# Interface edits in a nanobody designed against Mesonia arsenate reductase

The target is arsenate reductase from Mesonia.

Target sequence: MALLARDDRQMVLLYHPDIELGKQCFATAQAAEIKVLSINLEKNNISDTEWVEVSKLLNKSLPEMINQQHPVFKEIYGDSQPKLDQHDAIKILNKHPETLVYPIAIRGNQALQATKTADITKLFSSDSKGFDKKAIKSNENR

Starting nanobody, numbered sequentially along the chain: QVQLVESGGGLVQPGRSLRLSCAASGYSVDMYLFAWYRQAPGKQRELVASINAFGDINYADSVKGRFTISRDNGKNTVYLQMNSLKPEDTAVYYCNVAAGRYWGQGTQVTVSS

Folding the sequences together gives this model.
Amino acid sequence: MALLARDDRQMVLLYHPDIELGKQCFATAQAAEIKVLSINLEKNNISDTEWVEVSKLLNKSLPEMINQQHPVFKEIYGDSQPKLDQHDAIKILNKHPETLVYPIAIRGNQALQATKTADITKLFSSDSKGFDKKAIKSNENR
Amino acid sequence: QVQLVESGGGLVQPGRSLRLSCAASGYSVDMYLFAWYRQAPGKQRELVASINAFGDINYADSVKGRFTISRDNGKNTVYLQMNSLKPEDTAVYYCNVAAGRYWGQGTQVTVSS
Repeated sequence: MALLARDDRQMVLLYHPDIELGKQCFATAQAAEIKVLSINLEKNNISDTEWVEVSKLLNKSLPEMINQQHPVFKEIYGDSQPKLDQHDAIKILNKHPETLVYPIAIRGNQALQATKTADITKLFSSDSKGFDKKAIKSNENR
Repeated sequence: QVQLVESGGGLVQPGRSLRLSCAASGYSVDMYLFAWYRQAPGKQRELVASINAFGDINYADSVKGRFTISRDNGKNTVYLQMNSLKPEDTAVYYCNVAAGRYWGQGTQVTVSS
């Protein structure tokens, strides 16, 4: 299970830099005082098993993690609207990670999709193990 | 580089068969929409058959039951098996990928007595 997250003091951020929200989440994560492992999906792949683990942590199916309105879908399917299964979703996320609908933050056994930049800061809070309030000097967009 | 190379066209008598090939580079045949179009002189280019990344297949009504689109992922090639050919199938046949983003040079099919 936690192939991406081993330590409650480390947050993992999955993002794509061509997506504005992804760039914003990356910038916010860089200002965090906790340790963040940012995975730029444009340049790095995660394994099929890791995608499945992420979906389980989010309690969402893999197709639900894909922006199926992305323009690239016309190049893949044409005008068809296929019902994606798990295998299809993994192929798409690996080849076209820009279709990931939201950036994903993971810490310990908690995961969230960031629909806005501030969402990832929820994993910085005192409710997250390893939070050290006194060590944090940054106040970037709390 | 994206390259689509069609082959297998020729002159045949009505009722005969041909198999067209589209050898692709730069685009995986199992990850994108591939299609065969044809254009007869003086007519608009029309869709003949398509196969998408999921293996969903569509045919024009005029060829349904006679033509079969398929692919070979190992050779990165899309095929069009054309059976029971008719004179009205005479056209230049084009392969394309990614919903018209790239086109091959075309291959001539002529069906004549």

All structures and binding outcomes here are computed predictions, not measurements.

## F54->P and A98->S

In the starting binder, F54 in CDR2 rests against target Y77, P82, L84 and D88, while A98 in CDR3 touches target E75. The predicted annotation for F54->P with A98->S is affinity-enhancing, and this mutant becomes the current lead.

P54 keeps only the Y77 contact, and S98 still meets E75. Binder Y32 gains target I76 and loses K95. The contacts do not readily explain the gain, although proline may usefully stiffen CDR2.

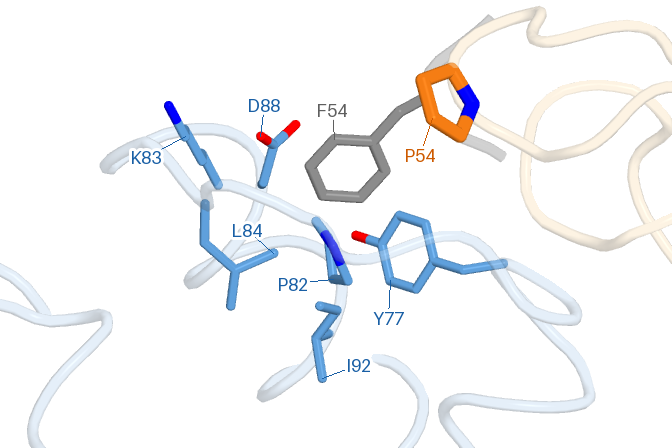
F54->P beside target Y77, P82, L84 and D88, with the old side chain gray, the new one orange and target residues blue. The close-ups each come from a single predicted structure, whose polar contacts are dashed; the discussion ignores those that don't recur across predictions.

## S98->A

S98->A restores the original alanine where the binder's serine touches target E75. According to the structural model, the edit increases binding, and it is carried forward.

A98 stays against E75, and binder Y32 regains target K95. A methyl group may fit here better than a polar side chain. F54->P is now the only difference from the start, so it accounts for the net gain so far.

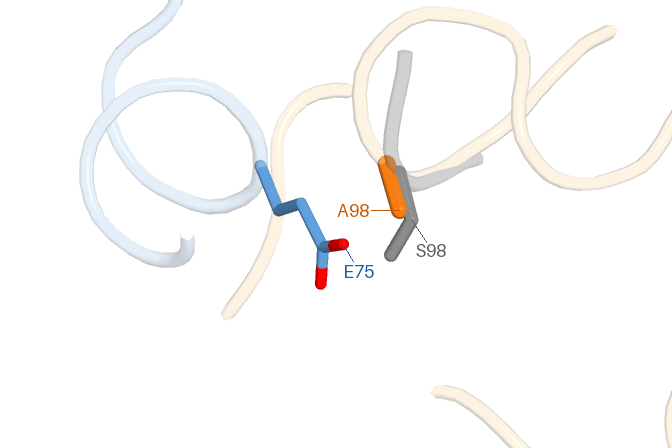
S98->A beside target E75.

## D30->Y and L33->N

In CDR1, binder D30 only grazes target K91. Binder L33 forms backbone-to-backbone hydrogen bonds with target E75 and I76 and lies against G78. The binder with D30->Y and L33->N is a weaker predicted hit than the current lead and is set aside.

Y30 finds no stable partner, while N33 keeps the leucine's contacts. A polar amide may suit position 33 poorly, but either edit could be responsible.

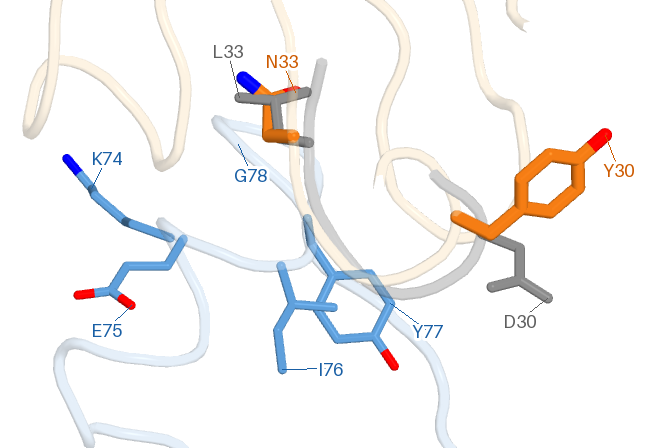
L33->N and D30->Y, with target E75, I76 and G78.

## N52->R and R101->K

Binder N52 in CDR2 lies against target Y77 and hydrogen-bonds to its backbone and to S80. Binder R101 in CDR3 forms a salt bridge with target E75. When N52->R and R101->K are put into the binder, predicted affinity falls sharply, and the current lead stands.

K101 preserves the salt bridge. R52 touches I76 and Y77 but makes neither hydrogen bond, and binder A53 loses its backbone bond to target I76. CDR1 contacts also shift: M31 trades target K91 for I76, Y32 loses K95, and Y27 bonds to E75. The long arginine probably disturbs the close fit of CDR2.

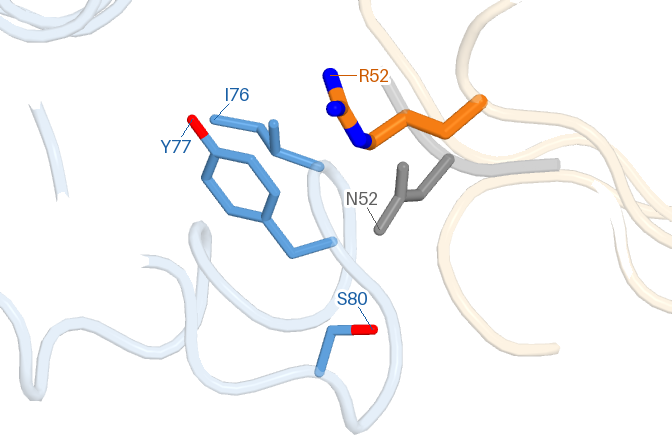
N52->R beside target I76, Y77 and S80.

## P54->R and R101->K

Binder P54 touches only target Y77, and binder R101 pairs with target E75. The computed annotation for P54->R with R101->K is affinity-enhancing, and both edits enter the current lead.

R54 lies against target P82, hydrogen-bonds to the K83 backbone and forms a salt bridge with D88. Binder A53 gains contact with Y77, and K101 maintains the bridge to E75. Arginine's reach and charge plausibly help, although this mutant does not separate the two edits.

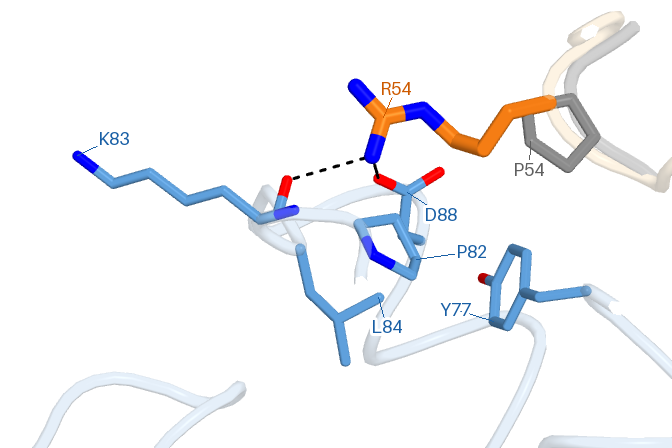
P54->R beside target Y77, P82, K83 and D88.

## Y32->F

Y32->F removes the hydroxyl from a CDR1 tyrosine that sits among target E75, I76, K95 and H96 and hydrogen-bonds to H96. According to the structural model, the edit greatly decreases binding, so tyrosine stays.

F32 still touches E75, K95 and H96, but the hydrogen bond and the I76 contact disappear. Binder M31 also loses target I92, and binder A53 loses Y77. The hydroxyl appears to anchor the ring and help seat the surrounding interface.

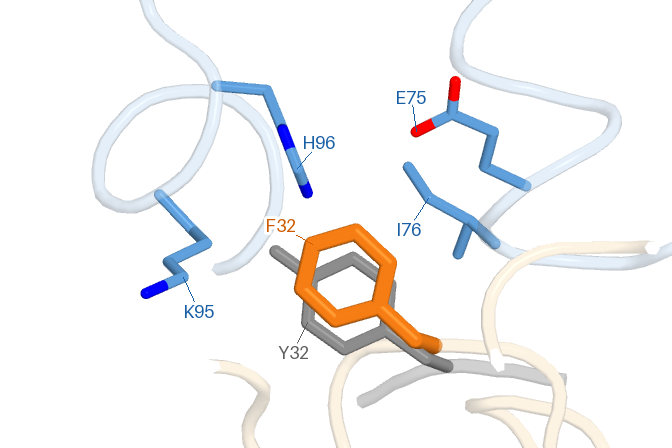
Y32->F among target E75, I76, K95 and H96.

## Y32->D

Y32->D puts a short, acidic side chain in place of the binder ring that spans target E75, I76, K95 and H96. This mutant is a far weaker predicted hit than the current lead and is discarded.

The model cannot place the binder reliably, so no new contacts can be assigned. Aspartate is probably too short to replace the ring, and E75 may repel it.

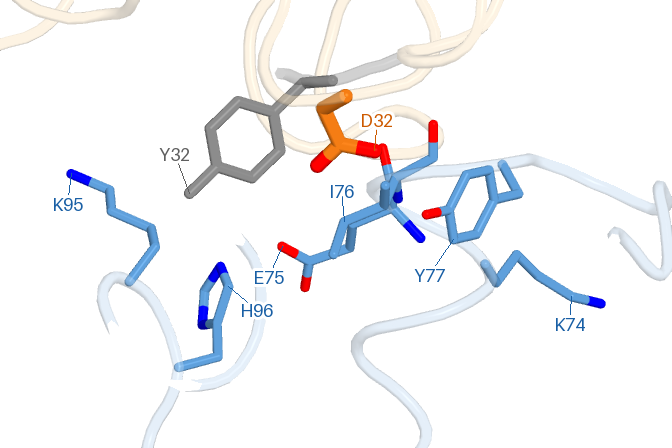
Y32->D laid onto the earlier design's pose, near target E75, I76, K95 and H96.

## L33->G

L33->G removes the side chain from the binder residue that touches target G78 and pairs with the backbone of E75 and I76. With glycine in the binder, expected affinity falls steeply, and leucine is retained.

The backbone bonds persist, but the G78 contact is lost. Beyond that missing packing, glycine's flexibility may make the bound shape of CDR1 more costly to hold.

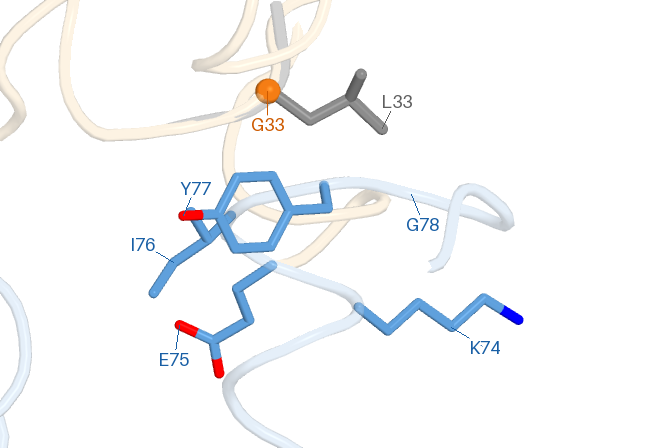
L33->G beside target E75, I76 and G78.

## N52->D and A99->P

Binder N52 contacts target Y77 and bonds to its backbone, while A99 in CDR3 touches target K74. The predicted annotation for N52->D with A99->P is roughly affinity-neutral, and the current lead is unchanged.

D52 touches Y77 without the hydrogen bond, and P99 only brushes K74, E75 and G78. Binder A53 loses its packing against I76 and Y77, while binder Y27 gains a hydrogen bond to E75. These changes may offset one another, and aspartate may be tolerated because its shape resembles asparagine's.

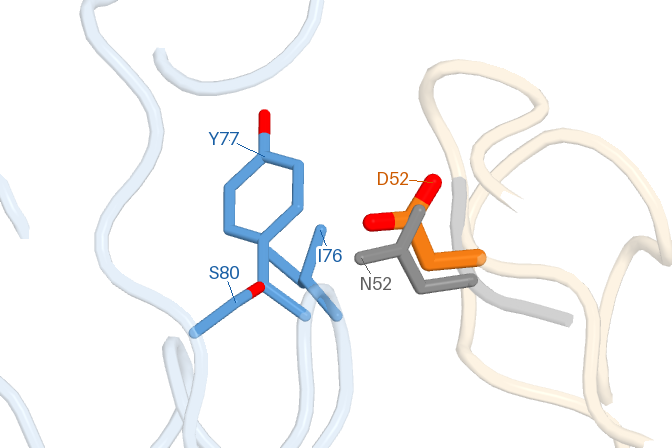
N52->D beside target I76, Y77 and S80.

## A53->W

A53->W enlarges a CDR2 residue that nestles against target I76 and Y77 and shares a backbone hydrogen bond with I76. The structural model indicates a large decrease in binding, and the edit is dropped.

W53 touches I76 and Y77, hydrogen-bonds to Y77 and reaches D88 and K91. However, the backbone bond to I76 is lost, as is binder N52's bond to the Y77 backbone. The bulky indole probably pries CDR2 out of position, at a cost its added contacts cannot repay.

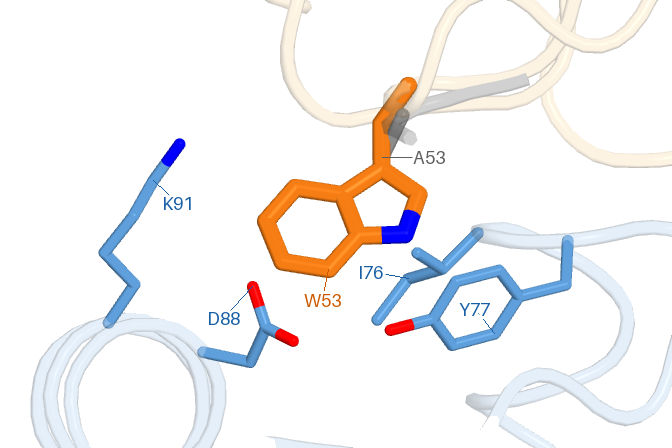
A53->W beside target I76, Y77, D88 and K91.

## R54->H and K101->R

Binder R54 engages target P82, K83 and D88, and binder K101 pairs with target E75. The binder with R54->H and K101->R is predicted to be a hit comparable to the current lead, which stays in place.

H54 rests against Y77 and P82 without the polar links to K83 and D88, while R101 keeps the E75 bridge. The D88 salt bridge therefore seems dispensable, at least in this combination.

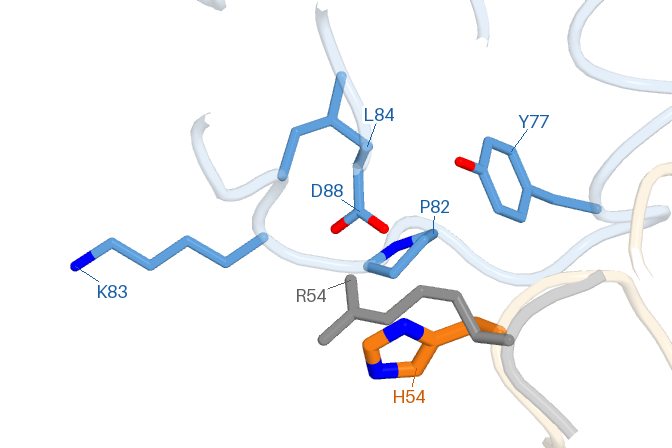
R54->H beside target Y77, P82, K83 and D88.

## I57->L

I57->L alters a binder CDR2 residue that has no persistent contact with the target. When leucine is put in, modelled affinity holds about level, and the edit is not adopted.

L57 likewise finds no stable partner, so this conservative exchange probably leaves the interface undisturbed.

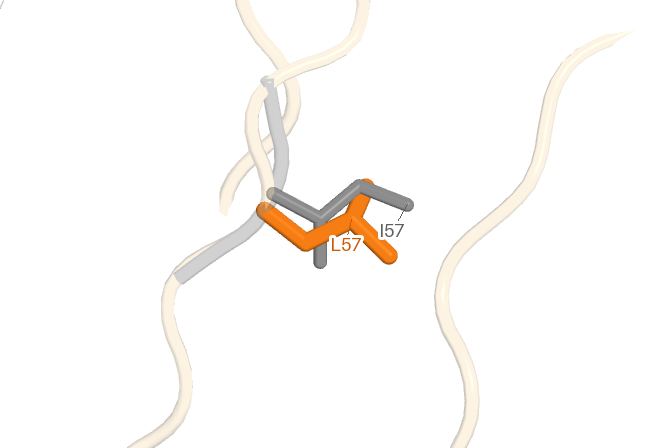
I57->L, with no target residue near enough to be drawn.

## N52->I and A99->L

These edits place branched hydrocarbons at binder N52, which bonds to the backbone of target Y77, and binder A99, which touches target K74. The computed annotation for N52->I with A99->L is strongly affinity-reducing, and neither is kept.

I52 still touches Y77 but lacks the hydrogen bond, and L99 still meets K74. The mutant carrying D52 lost the same bond without a net penalty, so shape or hydrophobic bulk at either position may matter more here.

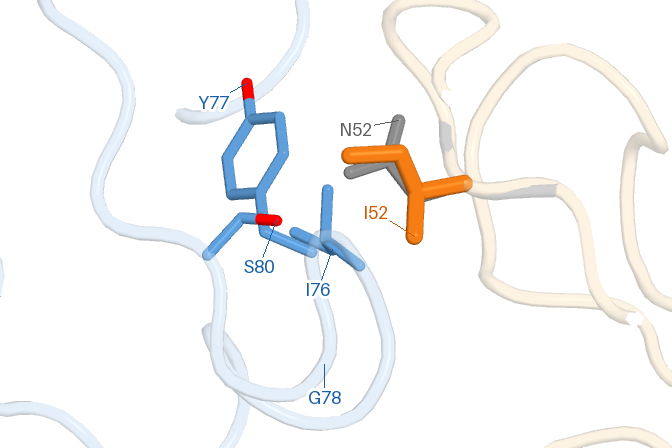
N52->I beside target I76, Y77, G78 and S80.

## M31->L and R54->F

Binder M31 in CDR1 fits among target I76, K91, I92 and K95, while binder R54 engages P82, K83 and D88. According to the structural model, M31->L with R54->F greatly decreases binding, and the current lead stands.

No dependable bound arrangement emerges, so contacts cannot explain the loss. Branched leucine may fit poorly where flexible methionine lies, but phenylalanine could also contribute.

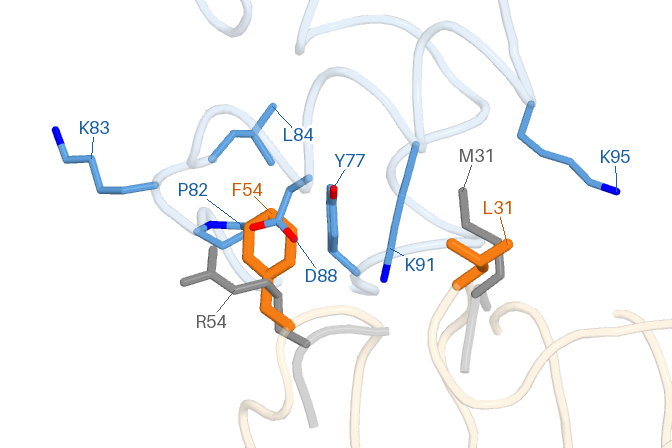
R54->F and M31->L, with target P82, D88, K91 and K95.

## L33->I and R54->I

Binder L33 pairs with the backbone of target E75 and I76 and touches G78, while binder R54 reaches P82, K83 and D88. The binder with L33->I and R54->I is a predicted hit on a par with the current lead and does not replace it.

I33 keeps the leucine's contacts and adds Y77. I54 lies against Y77 and P82. This nonpolar packing may compensate for the loss of arginine's hydrogen bond and salt bridge.

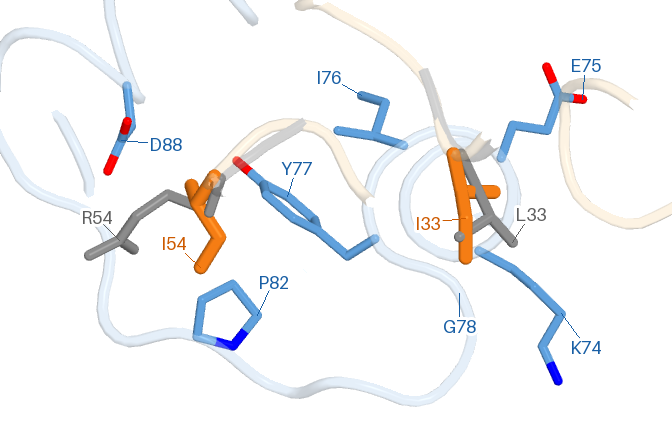
L33->I and R54->I, with target E75, I76, Y77, G78 and P82.

## M31->D and N52->M

Binder M31 contacts target I76, K91, I92 and K95, and binder N52 bonds to the backbone of target Y77. When M31->D and N52->M are introduced, predicted affinity falls sharply, and both are discarded.

The binder's position is too uncertain to interpret. Aspartate may put a charge against the two isoleucines, and methionine may crowd the site beside Y77, but their effects cannot be separated.

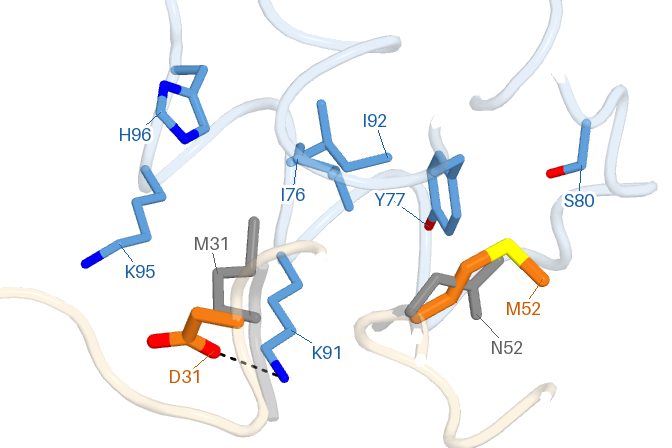
M31->D and N52->M, with target I76, Y77, K91, I92 and K95.

## M31->L and R54->I

Binder M31 spans target I76, K91, I92 and K95, while binder R54 meets P82, K83 and D88. The predicted annotation for M31->L with R54->I is affinity-reducing, and the current lead is retained.

L31 only skims I76 and K91. I54 touches Y77 and P82, and binder D56 gains a hydrogen bond to target S80. Because I54 was tolerated alongside L33->I, poorer packing at position 31 is the likelier cause.

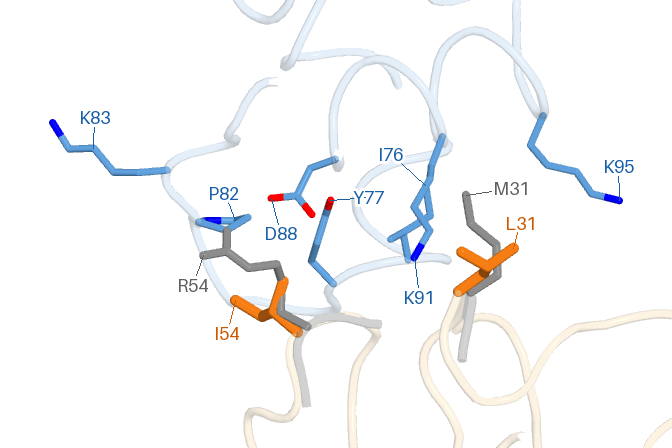
R54->I and M31->L, with target I76, Y77, P82 and K91.

## Final design: F54->R and R101->K

The best design overall differs from the start by F54->R and R101->K. Its predicted binding is far better than that of the starting nanobody, and its interface is modelled with moderate confidence.

Final sequence: QVQLVESGGGLVQPGRSLRLSCAASGYSVDMYLFAWYRQAPGKQRELVASINARGDINYADSVKGRFTISRDNGKNTVYLQMNSLKPEDTAVYYCNVAAGKYWGQGTQVTVSS

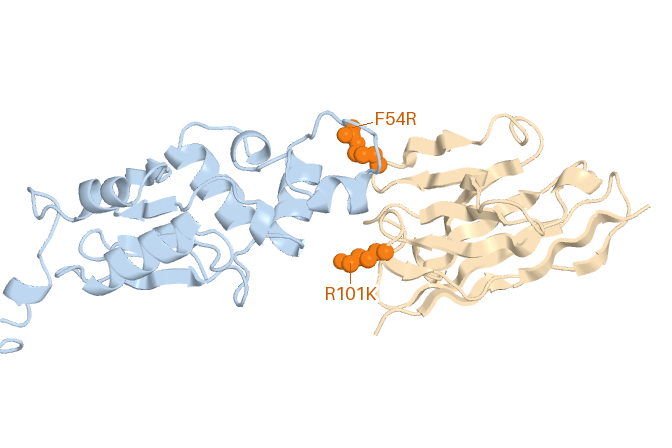
The final complex, with the target pale blue, the binder pale orange and the side chains changed by F54->R and R101->K as orange spheres.

## What the predictions favor

The predictions favor a binder whose CDR1 and CDR2 fit closely around the helix end formed by target E75, I76 and Y77. The clearest preferences come from single edits. Binder position 32 favors tyrosine, with its hydrogen bond to target H96. Position 53 favors small alanine over tryptophan, preserving the backbone bond to I76. Position 33 favors leucine over glycine, and isoleucine is tolerated there in a paired edit.

Paired edits further suggest methionine at binder position 31, between target I76 and the helix bearing K91, I92 and K95. They also point to a compact polar residue at 52, either asparagine or possibly aspartate. In CDR3, alanine is preferred to serine at 98, and either lysine or arginine at 101 supplies the salt bridge to target E75. Position 54 is more permissive: arginine reaches target K83 and D88, but mutants carrying histidine or isoleucine fare comparably.

The predictions argue against replacing Y32, removing the side chain at 33 or placing a bulky ring at 53. Less certainly, they also disfavor leucine or aspartate at 31 and long or hydrophobic residues at 52.